The target is an AD domain-containing protein from Ciona, possibly a single domain of it: KEWVGYSVNEILKLLNTKVEIVLKNGKKVTGSVYTIDPVTHTIVVYQDQKISTIFGHSVKSVEVLIESTQQMREKLDKLLEKNEKLFDHEYLRSRKLELEKWFVKNRIPIEISDDKLCVADVVTILPPYDVDSCHASNEIILSRIQKLISTMPQ

The starting binder is a nanobody (VHH) of 125 residues: QVQLVESGGGSVQAGGSLRLSCAASGTSYRLNVMGWFRQAPGKEREGVAALNRYFGSTYYADSVKGRFTVSLDNAKNTVYLQMNSLKPEDTALYYCAADRRLGFAALGFEFFAYWGQGTQVTVSA

Predicted complex (target, then binder):
């Protein structure tokens, strides 16, 4: 069964579990599931003091290693409070402006609509506006935009 | 303290439209999930629609798909529910709900920490 074919009820069972995620490129990611977007099947995991977003189209399989517990839920909530700055209003506004300047400098068309940056008419960038926050159906264009973001000077 | 204030409820004839608003205040942090639940007399509260700002996704109960639209005004920190083609079975007390966490998986009560007092929607035949 393809990962993107999982139902909402099947996805709910994965919340707060420790999983091994196998990507289509053969790479493996192990982490605790904080949430999953039922529409895109994008997975947000926590591992080694890091939050990782794994886009659903990249997932080959997901295997539960440790079942959900109340202790795991509480642990994840506390750890994500430490990373809450990524969703501070001022941080997000500043990040969006930096991306806008960067795409304009590189002559890439952009449109801003509410919280969305629509880039090259086909790529949508959502909060927190990092490389992993890009969405598009065209993998070649997605990869190019992601690479451009990763080269942004700090 | 987070406060959610609903408005826009009222009475309308079947086939009509209403737009509900929910303004969020009392917080310096972002509410990443905002949505709408409803409860008809004698029935359990059910999820209607929700918007996840982190994923940019919207979610709808099957009973309202194609008729209701959830949207957000970031500047006013306000979520809306546009209700078109209203039916008598849409009659209910509509609650705004929100949460600060990164996301949610469904229209379940357990994913929402903050709740409004509700606004009544009545649809007459």
């Amino acid at each position: 069964k393809e990962w993107v074919g999982y139902s909402v009820n099947e996805i709910l069972k994965l919340l707060n579990t420790k999983v091994e995620i196998v990507l289509k490129n053969g790479k493996k990611v192990t982490g605790s599931v904080y949430t999953i977007d039922p529409v895109t099947h994008t997975i947000v995991v926590y591992q080694d003091q890091k939050i990782s977003t794994i886009f659903g189209h990249s997932v080959k399989s997901v295997e539960v290693l440790i079942e959900s517990t109340q202790q795991m839920r509480e642990k994840l909530d506390k750890l994500l409070e430490k990373n809450e700055k990524l969703f501070d209003h001022e941080y997000l506004r500043s990040r969006k402006l930096e991306l806008e300047k960067w795409f304009v400098k590189n002559r890439i068309p952009i449109e801003i609509s509410d919280d969305k940056l629509c880039v090259a008419d086909v790529v949508t960038i959502l909060p927190p506006y990092d490389v992993d926050s890009c969405h598009a159906s065209n993998e070649i264009i997605l990869s190019r935009i992601q690479k451009l973001i990763s080269t942004m000077p700090q | 303290q987070v406060q959610l204030v609903e408005s826009g409820g009222g009475s309308v004839q079947a086939g009509g439209s209403l737009r509900l608003s929910c303004a969020a205040s009392g917080t310096s942090y972002r509410l990443n999930v905002m949505g709408w639940f409803r409860q008809a007399p004698g029935k359990e509260r059910e999820g209607v629609a929700a918007l996840n700002r982190y994923f940019g996704s919207t979610y709808y109960a099957d009973s309202v798909k194609g008729r209701f639209t959830v949207s957000l005004d970031n500047a006013k920190n306000t979520v809306y529910l546009q209700m078109n083609s209203l039916k008598p079975e849409d009659t209910a007390l509509y609650y705004c709900a929100a949460d600060r966490r990164l996301g949610f998986a469904a229209l379940g009560f357990e994913f929402f920490a903050y709740w409004g007092q509700g606004t009544q929607v009545t649809v007459s035949a």

The site on the target includes strand residues Y34 to D37, T42, V44 and T53, and loop residues P38, V39 and P127. Nearby lie a hydrophobic patch at I11, L12 and L15, and a partly helical stretch from D77 to L92 that mixes acidic and bulky side chains.

All structures and outcomes here are computed, with nothing measured in a laboratory. Numbering runs sequentially along each chain, without an antibody scheme. Each variant is made from, and compared with, the best design so far, called the working design. Initially this is the starting nanobody, which the prediction cannot place reliably on the target.

## Variant 1: position 100

The edit is R to T at position 100, in CDR3, and predicted affinity is lower. A long, positive side chain gives way to a short, neutral one. Neither design settles on the target, so contacts cannot explain the result. R100 stays.

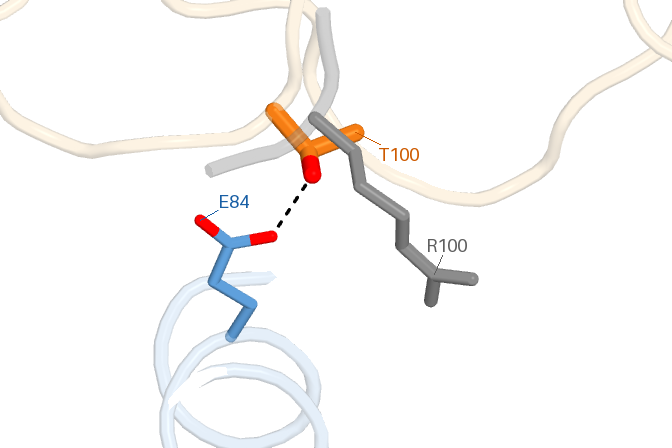
R to T at position 100 near target E84, with the old side chain gray, the new one orange and target residues blue. Only one of the repeated predictions is pictured each time, with dashes for its possible hydrogen bonds; the discussion ignores those that don't recur across predictions.

## Variant 2: position 104

Changing F to P at position 104, in CDR3, is predicted to be beneficial. The binder now takes up a defined position, with P104 grazing target T35. So light a contact explains little, but proline restricts the backbone and may hold the loop in a suitable shape. This becomes the working design.

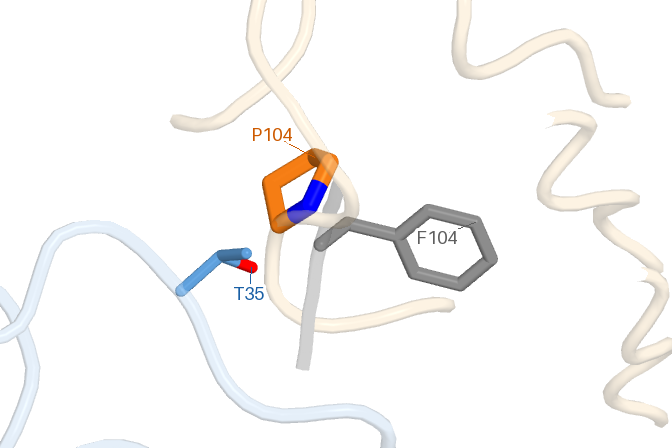
F to P at position 104, with target T35.

## Variant 3: position 29

With Y to N at position 29, in CDR1, predicted affinity falls. Y29 only brushes target E84, yet with asparagine the binder has no reliable placement. That faint contact hardly accounts for the loss. The edit is dropped.

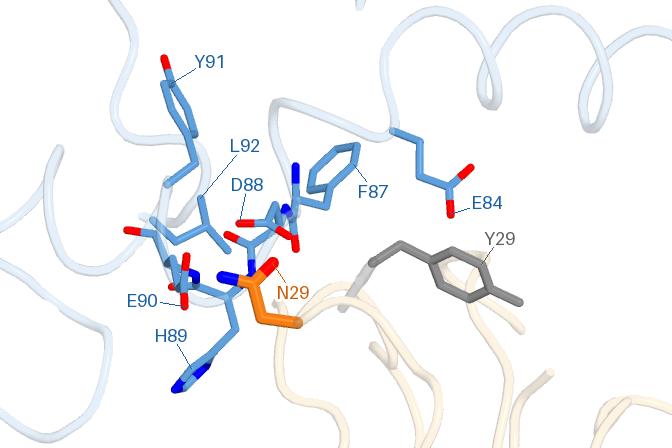
Y to N at position 29, with the variant laid onto the earlier design's pose, beside target E84 and F87 to L92.

## Variant 4: positions 29 and 106

Y to N at position 29 and A to P at position 106, in CDR3, are together predicted to weaken binding. A106 has no lasting contact to lose, and the binder's placement again becomes uncertain. The proline does not rescue N29 here, and neither edit is kept.

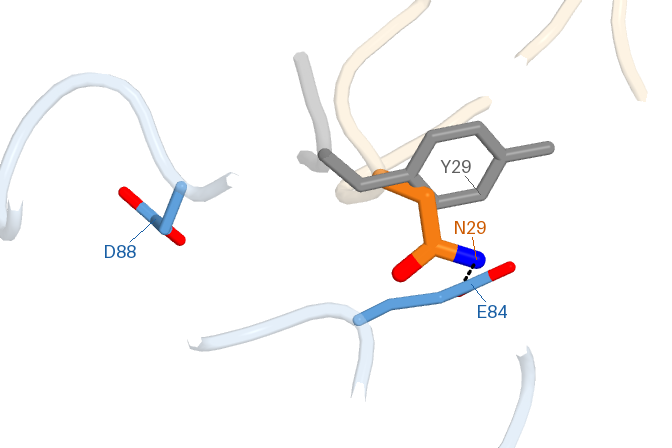
Y to N at position 29, with target E84 and D88.

## Variant 5: positions 57 and 102

This variant combines S to V at position 57, in CDR2, with L to F at position 102, in CDR3. Predicted affinity is much lower.

In the working design, S57 hydrogen-bonds to target D37 and rests on V39. L102 lies against target Y34, T35, V44 and F87, while its backbone hydrogen-bonds to Y34 and T35. The variant has no dependable placement. Valine lacks serine's hydroxyl and phenylalanine may crowd the leucine's space, so either could be responsible. Both are discarded.

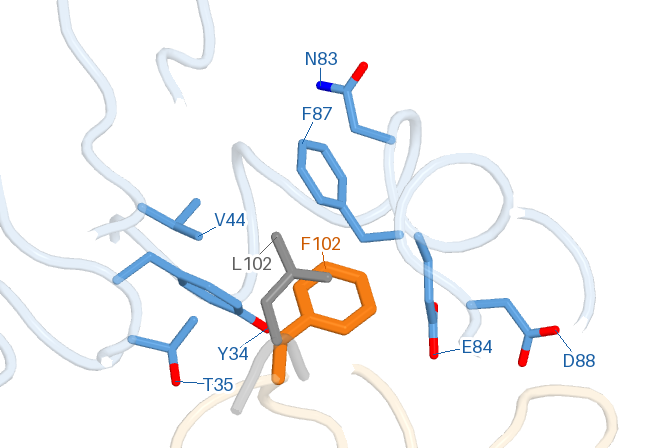
L to F at position 102, with target residues including Y34, T35, V44 and F87.

## Variant 6: positions 29 and 103

Pairing Y to N at position 29 with G to N at position 103, in CDR3, is predicted to strengthen binding.

N29 now hydrogen-bonds to target D88 and makes a backbone-to-backbone hydrogen bond with H89. Its CDR1 neighbors join in: R30 forms a salt bridge with target E84, and N32 and the L31 backbone hydrogen-bond to target H89. Meanwhile, N103 only skims target T35, where glycine made a backbone hydrogen bond, and binder Y59 leaves target V39.

Since N29 alone is unfavorable in variant 3, its value appears to depend on N103, perhaps through a shift that brings CDR1 against the target. Both edits enter the working design.

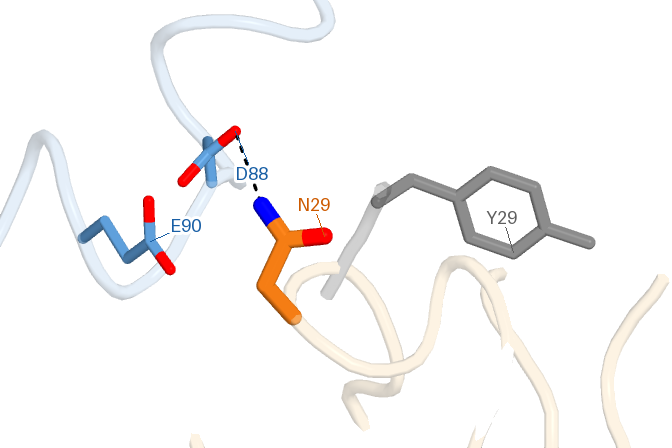
Y to N at position 29, with the old binder laid onto the new pose, beside target D88 and E90.

## Variant 7: positions 29 and 102

N to Y at position 29 with L to P at position 102 gives a lower predicted affinity. Y29 merely grazes target E84, and the CDR1 bonds just gained disappear. P102 still lies on target Y34 and T35 but loses F87 and the backbone bond to Y34, consistent with proline's lack of an amide hydrogen. New contacts elsewhere, including a salt bridge from binder R100 to target E84, apparently do not compensate. The working design stands.

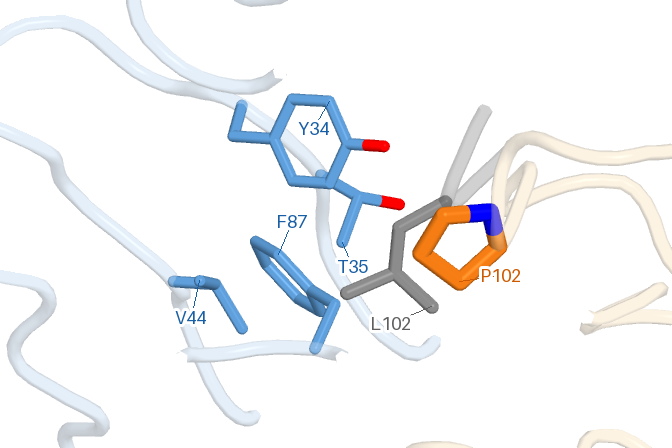
L to P at position 102, with target Y34, T35, V44 and F87.

## Variant 8: positions 54 and 55

Two CDR2 edits, Y to I at position 54 and F to H at position 55, are predicted to be strongly deleterious. Y54 nestles against target F87, L92 and P127 and hydrogen-bonds to the P127 backbone. F55 covers target T35, D37, T42 and V44. After the edits, the binder cannot be placed with confidence.

Isoleucine lacks tyrosine's reach and hydroxyl, and histidine is smaller and more polar than phenylalanine. The original rings probably anchor the loop, though their separate roles are unresolved. Both remain.

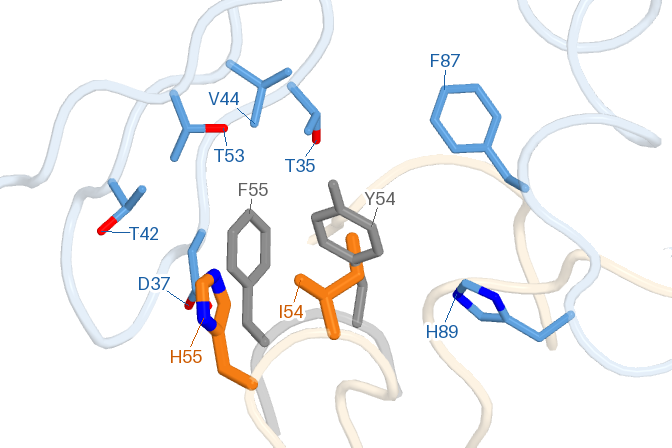
Y to I at position 54 and F to H at position 55, with target residues including T35, D37, T42, V44 and F87.

## Variant 9: positions 32 and 106

Predicted affinity rises with N to M at position 32, in CDR1, and A to P at position 106. M32 trades a hydrogen bond to target H89 for packing against F87 and H89, whose rings suit a flexible, nonpolar side chain. P106 meets target P38, where alanine had no steady partner.

Elsewhere, binder Y59 gains a hydrogen bond to target D37 and packs against P38 and V39, and binder R101 no longer sits near the like-charged target R73. Binder L31 loses its bond to target H89, and binder P104 leaves target P38. Both edits are carried forward, with the credit undivided.

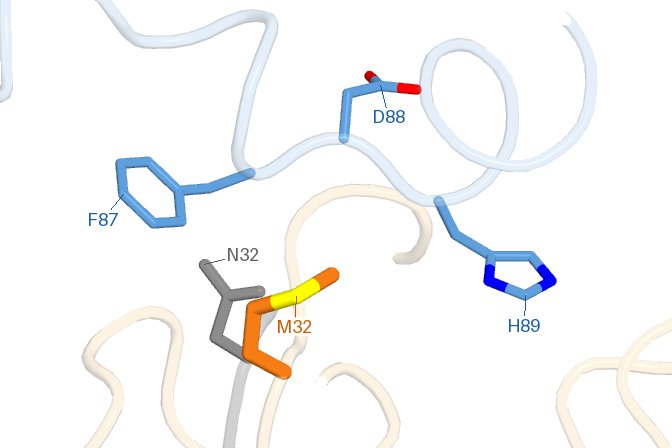
N to M at position 32, with target F87, D88 and H89.

## Variant 10: positions 100, 111 and 112

The edits are R to K at position 100, F to R at position 111 and F to Y at position 112, all in CDR3. Together they are predicted to be beneficial.

K100 brushes target Y34 as arginine did, R111 lightly touches target L15 as well as L12, and position 112 remains without a stable contact. Binder R101 gains packing on target L80, hinting at an indirect adjustment of the loop, but the contacts offer no firm explanation. All three edits are retained.

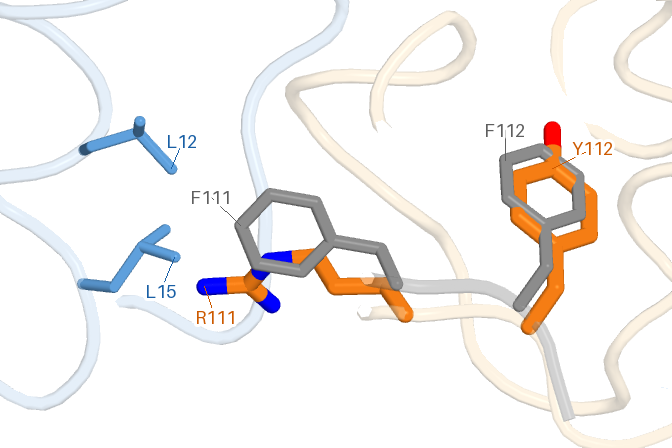
F to R at position 111 and F to Y at position 112, with target L12 and L15.

## Variant 11: positions 28 and 52

For S to T at position 28, in CDR1, and N to S at position 52, in CDR2, predicted affinity is higher. Neither position touches the target consistently before or after, and binder framework residue N74 loses a hydrogen bond to target H89. The contacts do not explain the gain. This becomes the working design.

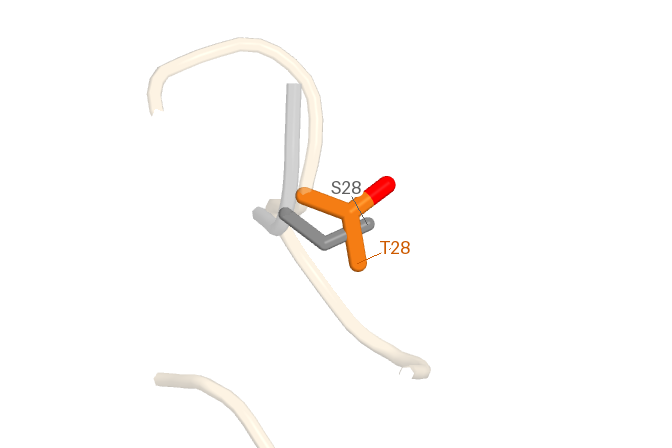
S to T at position 28, with no target residue close enough to be drawn.

## Variant 12: positions 29 and 102

N to Y at position 29 and L to P at position 102 return in this newer background, and predicted affinity falls sharply. Y29 lies against target D88, giving up the backbone bond to H89 and packing on E90. P102 again loses target F87 and the bond to Y34.

CDR2 also loosens: Y54 loses its hydrogen bond to target T53 and its contact with L92, and S57 slips off target V39. The disturbance seems to spread beyond the edited loops, and the pair is rejected.

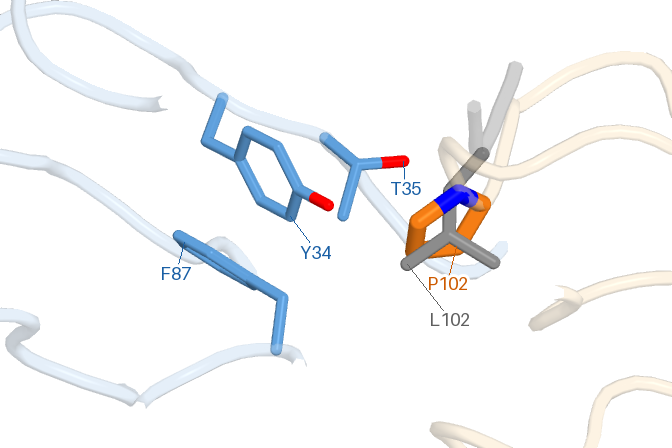
L to P at position 102, with target Y34, T35 and F87.

## Variant 13: positions 30 and 59

R to T at position 30, in CDR1, and Y to H at position 59, in CDR2, are predicted to weaken binding. R30 forms salt bridges with target E84 and D88, which the short, neutral threonine barely reaches. H59 preserves packing on target P38 and V39 but loses the hydrogen bond to D37. Each edit removes polar contact with acidic residues, so either may contribute. Neither is adopted.

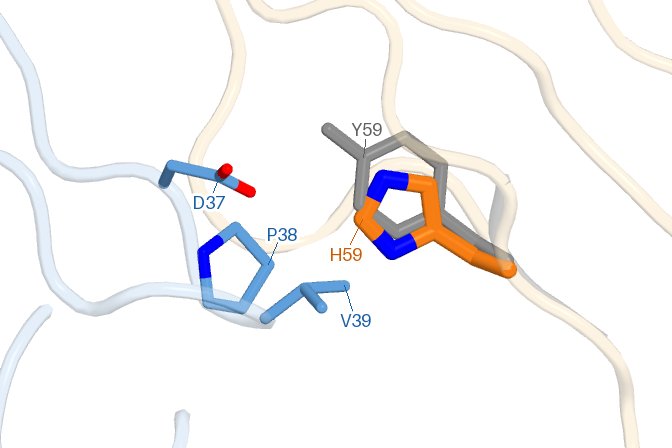
Y to H at position 59, with target D37, P38 and V39.

## Variant 14: positions 29 and 59

Combining N to Y at position 29 with Y to G at position 59 makes predicted affinity much lower. Y29 packs against target D88 and E90 but lacks the backbone bond to H89. Glycine, having no side chain, abandons target D37, P38 and V39. Binder F55 gains contact with target I36, seemingly too little to offset these losses. The working design is unchanged.

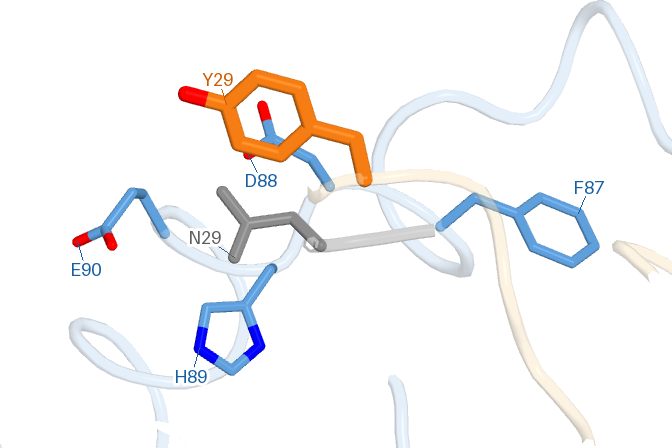
N to Y at position 29, with target F87, D88, H89 and E90.

## Variant 15: positions 55 and 56

F to Y at position 55 and G to L at position 56, both in CDR2, are predicted to weaken binding greatly. Y55 keeps target D37, T42 and V44 but loses T35, and binder R101 loses its packing on target Y34. Where glycine just grazes target D115, L56 presses against D114 and D115.

A nonpolar side chain is a poor partner for carboxylates, and the loop may need glycine's flexibility. The added hydroxyl at position 55 could also fit poorly. Both edits are set aside.

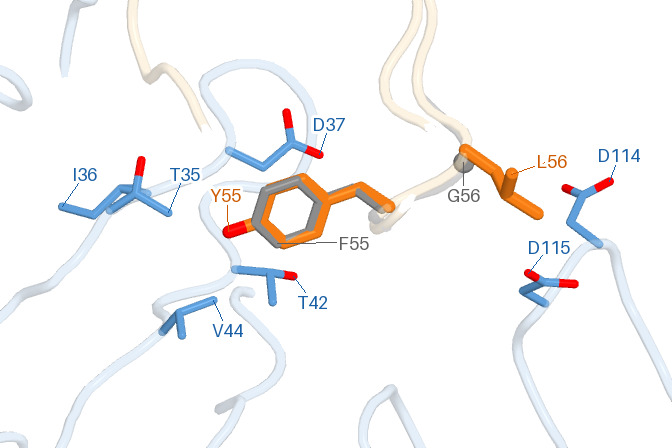
F to Y at position 55 and G to L at position 56, with target residues including T35, D37, T42, V44, D114 and D115.

## Variant 16: positions 55, 100 and 105

This variant carries F to L at position 55 and, in CDR3, K to H at position 100 and A to V at position 105. Its predicted affinity is lower.

Of the target residues that F55 covers, L55 retains only D37. H100 skims target Y34 much as lysine does, and V105 packs on target L12, where alanine only brushed V8. Binder S57 loses target V39, R101 loses target L80, and L102 loses its backbone bond to target T35. Reduced coverage at position 55 is a plausible cause, but is not isolated. None of the edits is kept.

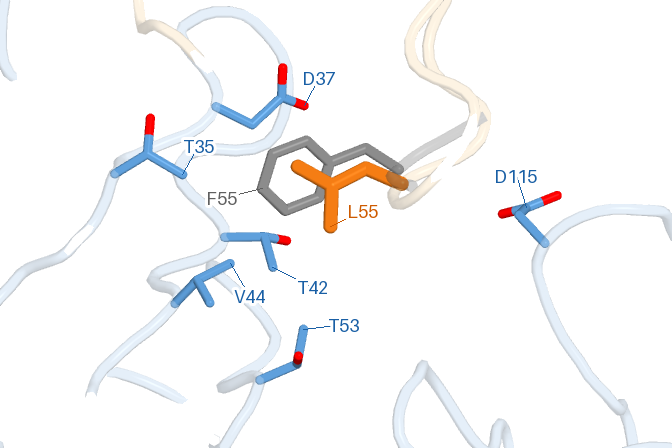
F to L at position 55, with target residues including T35, D37, T42 and V44.

## The resulting design

The best design overall is variant 11: QVQLVESGGGSVQAGGSLRLSCAASGTTNRLMVMGWFRQAPGKEREGVAALSRYFGSTYYADSVKGRFTVSLDNAKNTVYLQMNSLKPEDTALYYCAADKRLNPAPLGFERYAYWGQGTQVTVSA

It differs from the start at T28, N29, M32, S52, K100, N103, P104, P106, R111 and Y112. Its predicted affinity is far higher, and its interface is modelled with confidence.

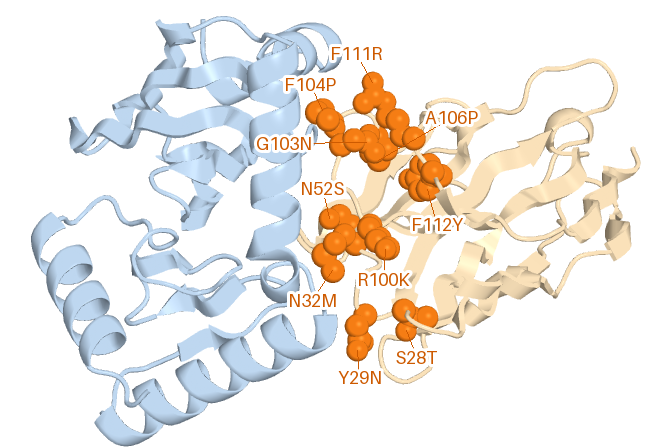
The whole final complex, with the target pale blue, the binder pale orange and side chains that differ from the start as orange spheres.

## What this target wants

Along the target's strands, the predictions favor aromatic coverage from CDR2. Binder F55 spans target T35, D37, T42 and V44, while binder Y54 packs against target V44, F87, L92 and P127 and hydrogen-bonds to T53 and the P127 backbone. The hydroxyl-bearing S57 and Y59 of the binder suit target D37.

In CDR3, they favor leucine at position 102, with its backbone free to bond to target Y34 and T35 and its side chain reaching F87. Binder R101 pairs with target D77. Prolines at positions 104 and 106 meet the target's I11, L12 and L15 patch and P38, respectively.

In CDR1, they favor arginine at position 30 facing target E84 and D88, and methionine at position 32 against target F87 and H89. Asparagine at position 29 sets its backbone against target H89, but is favored only in designs that also carry N103.

The predictions argue against replacing the aromatic rings at binder positions 54, 55 and 59, adding bulk at 56, removing the hydroxyl at 57 or the charge at 30, and placing proline or phenylalanine at 102. These warnings all come from combined edits, so they apply more securely to the combinations than to any single residue.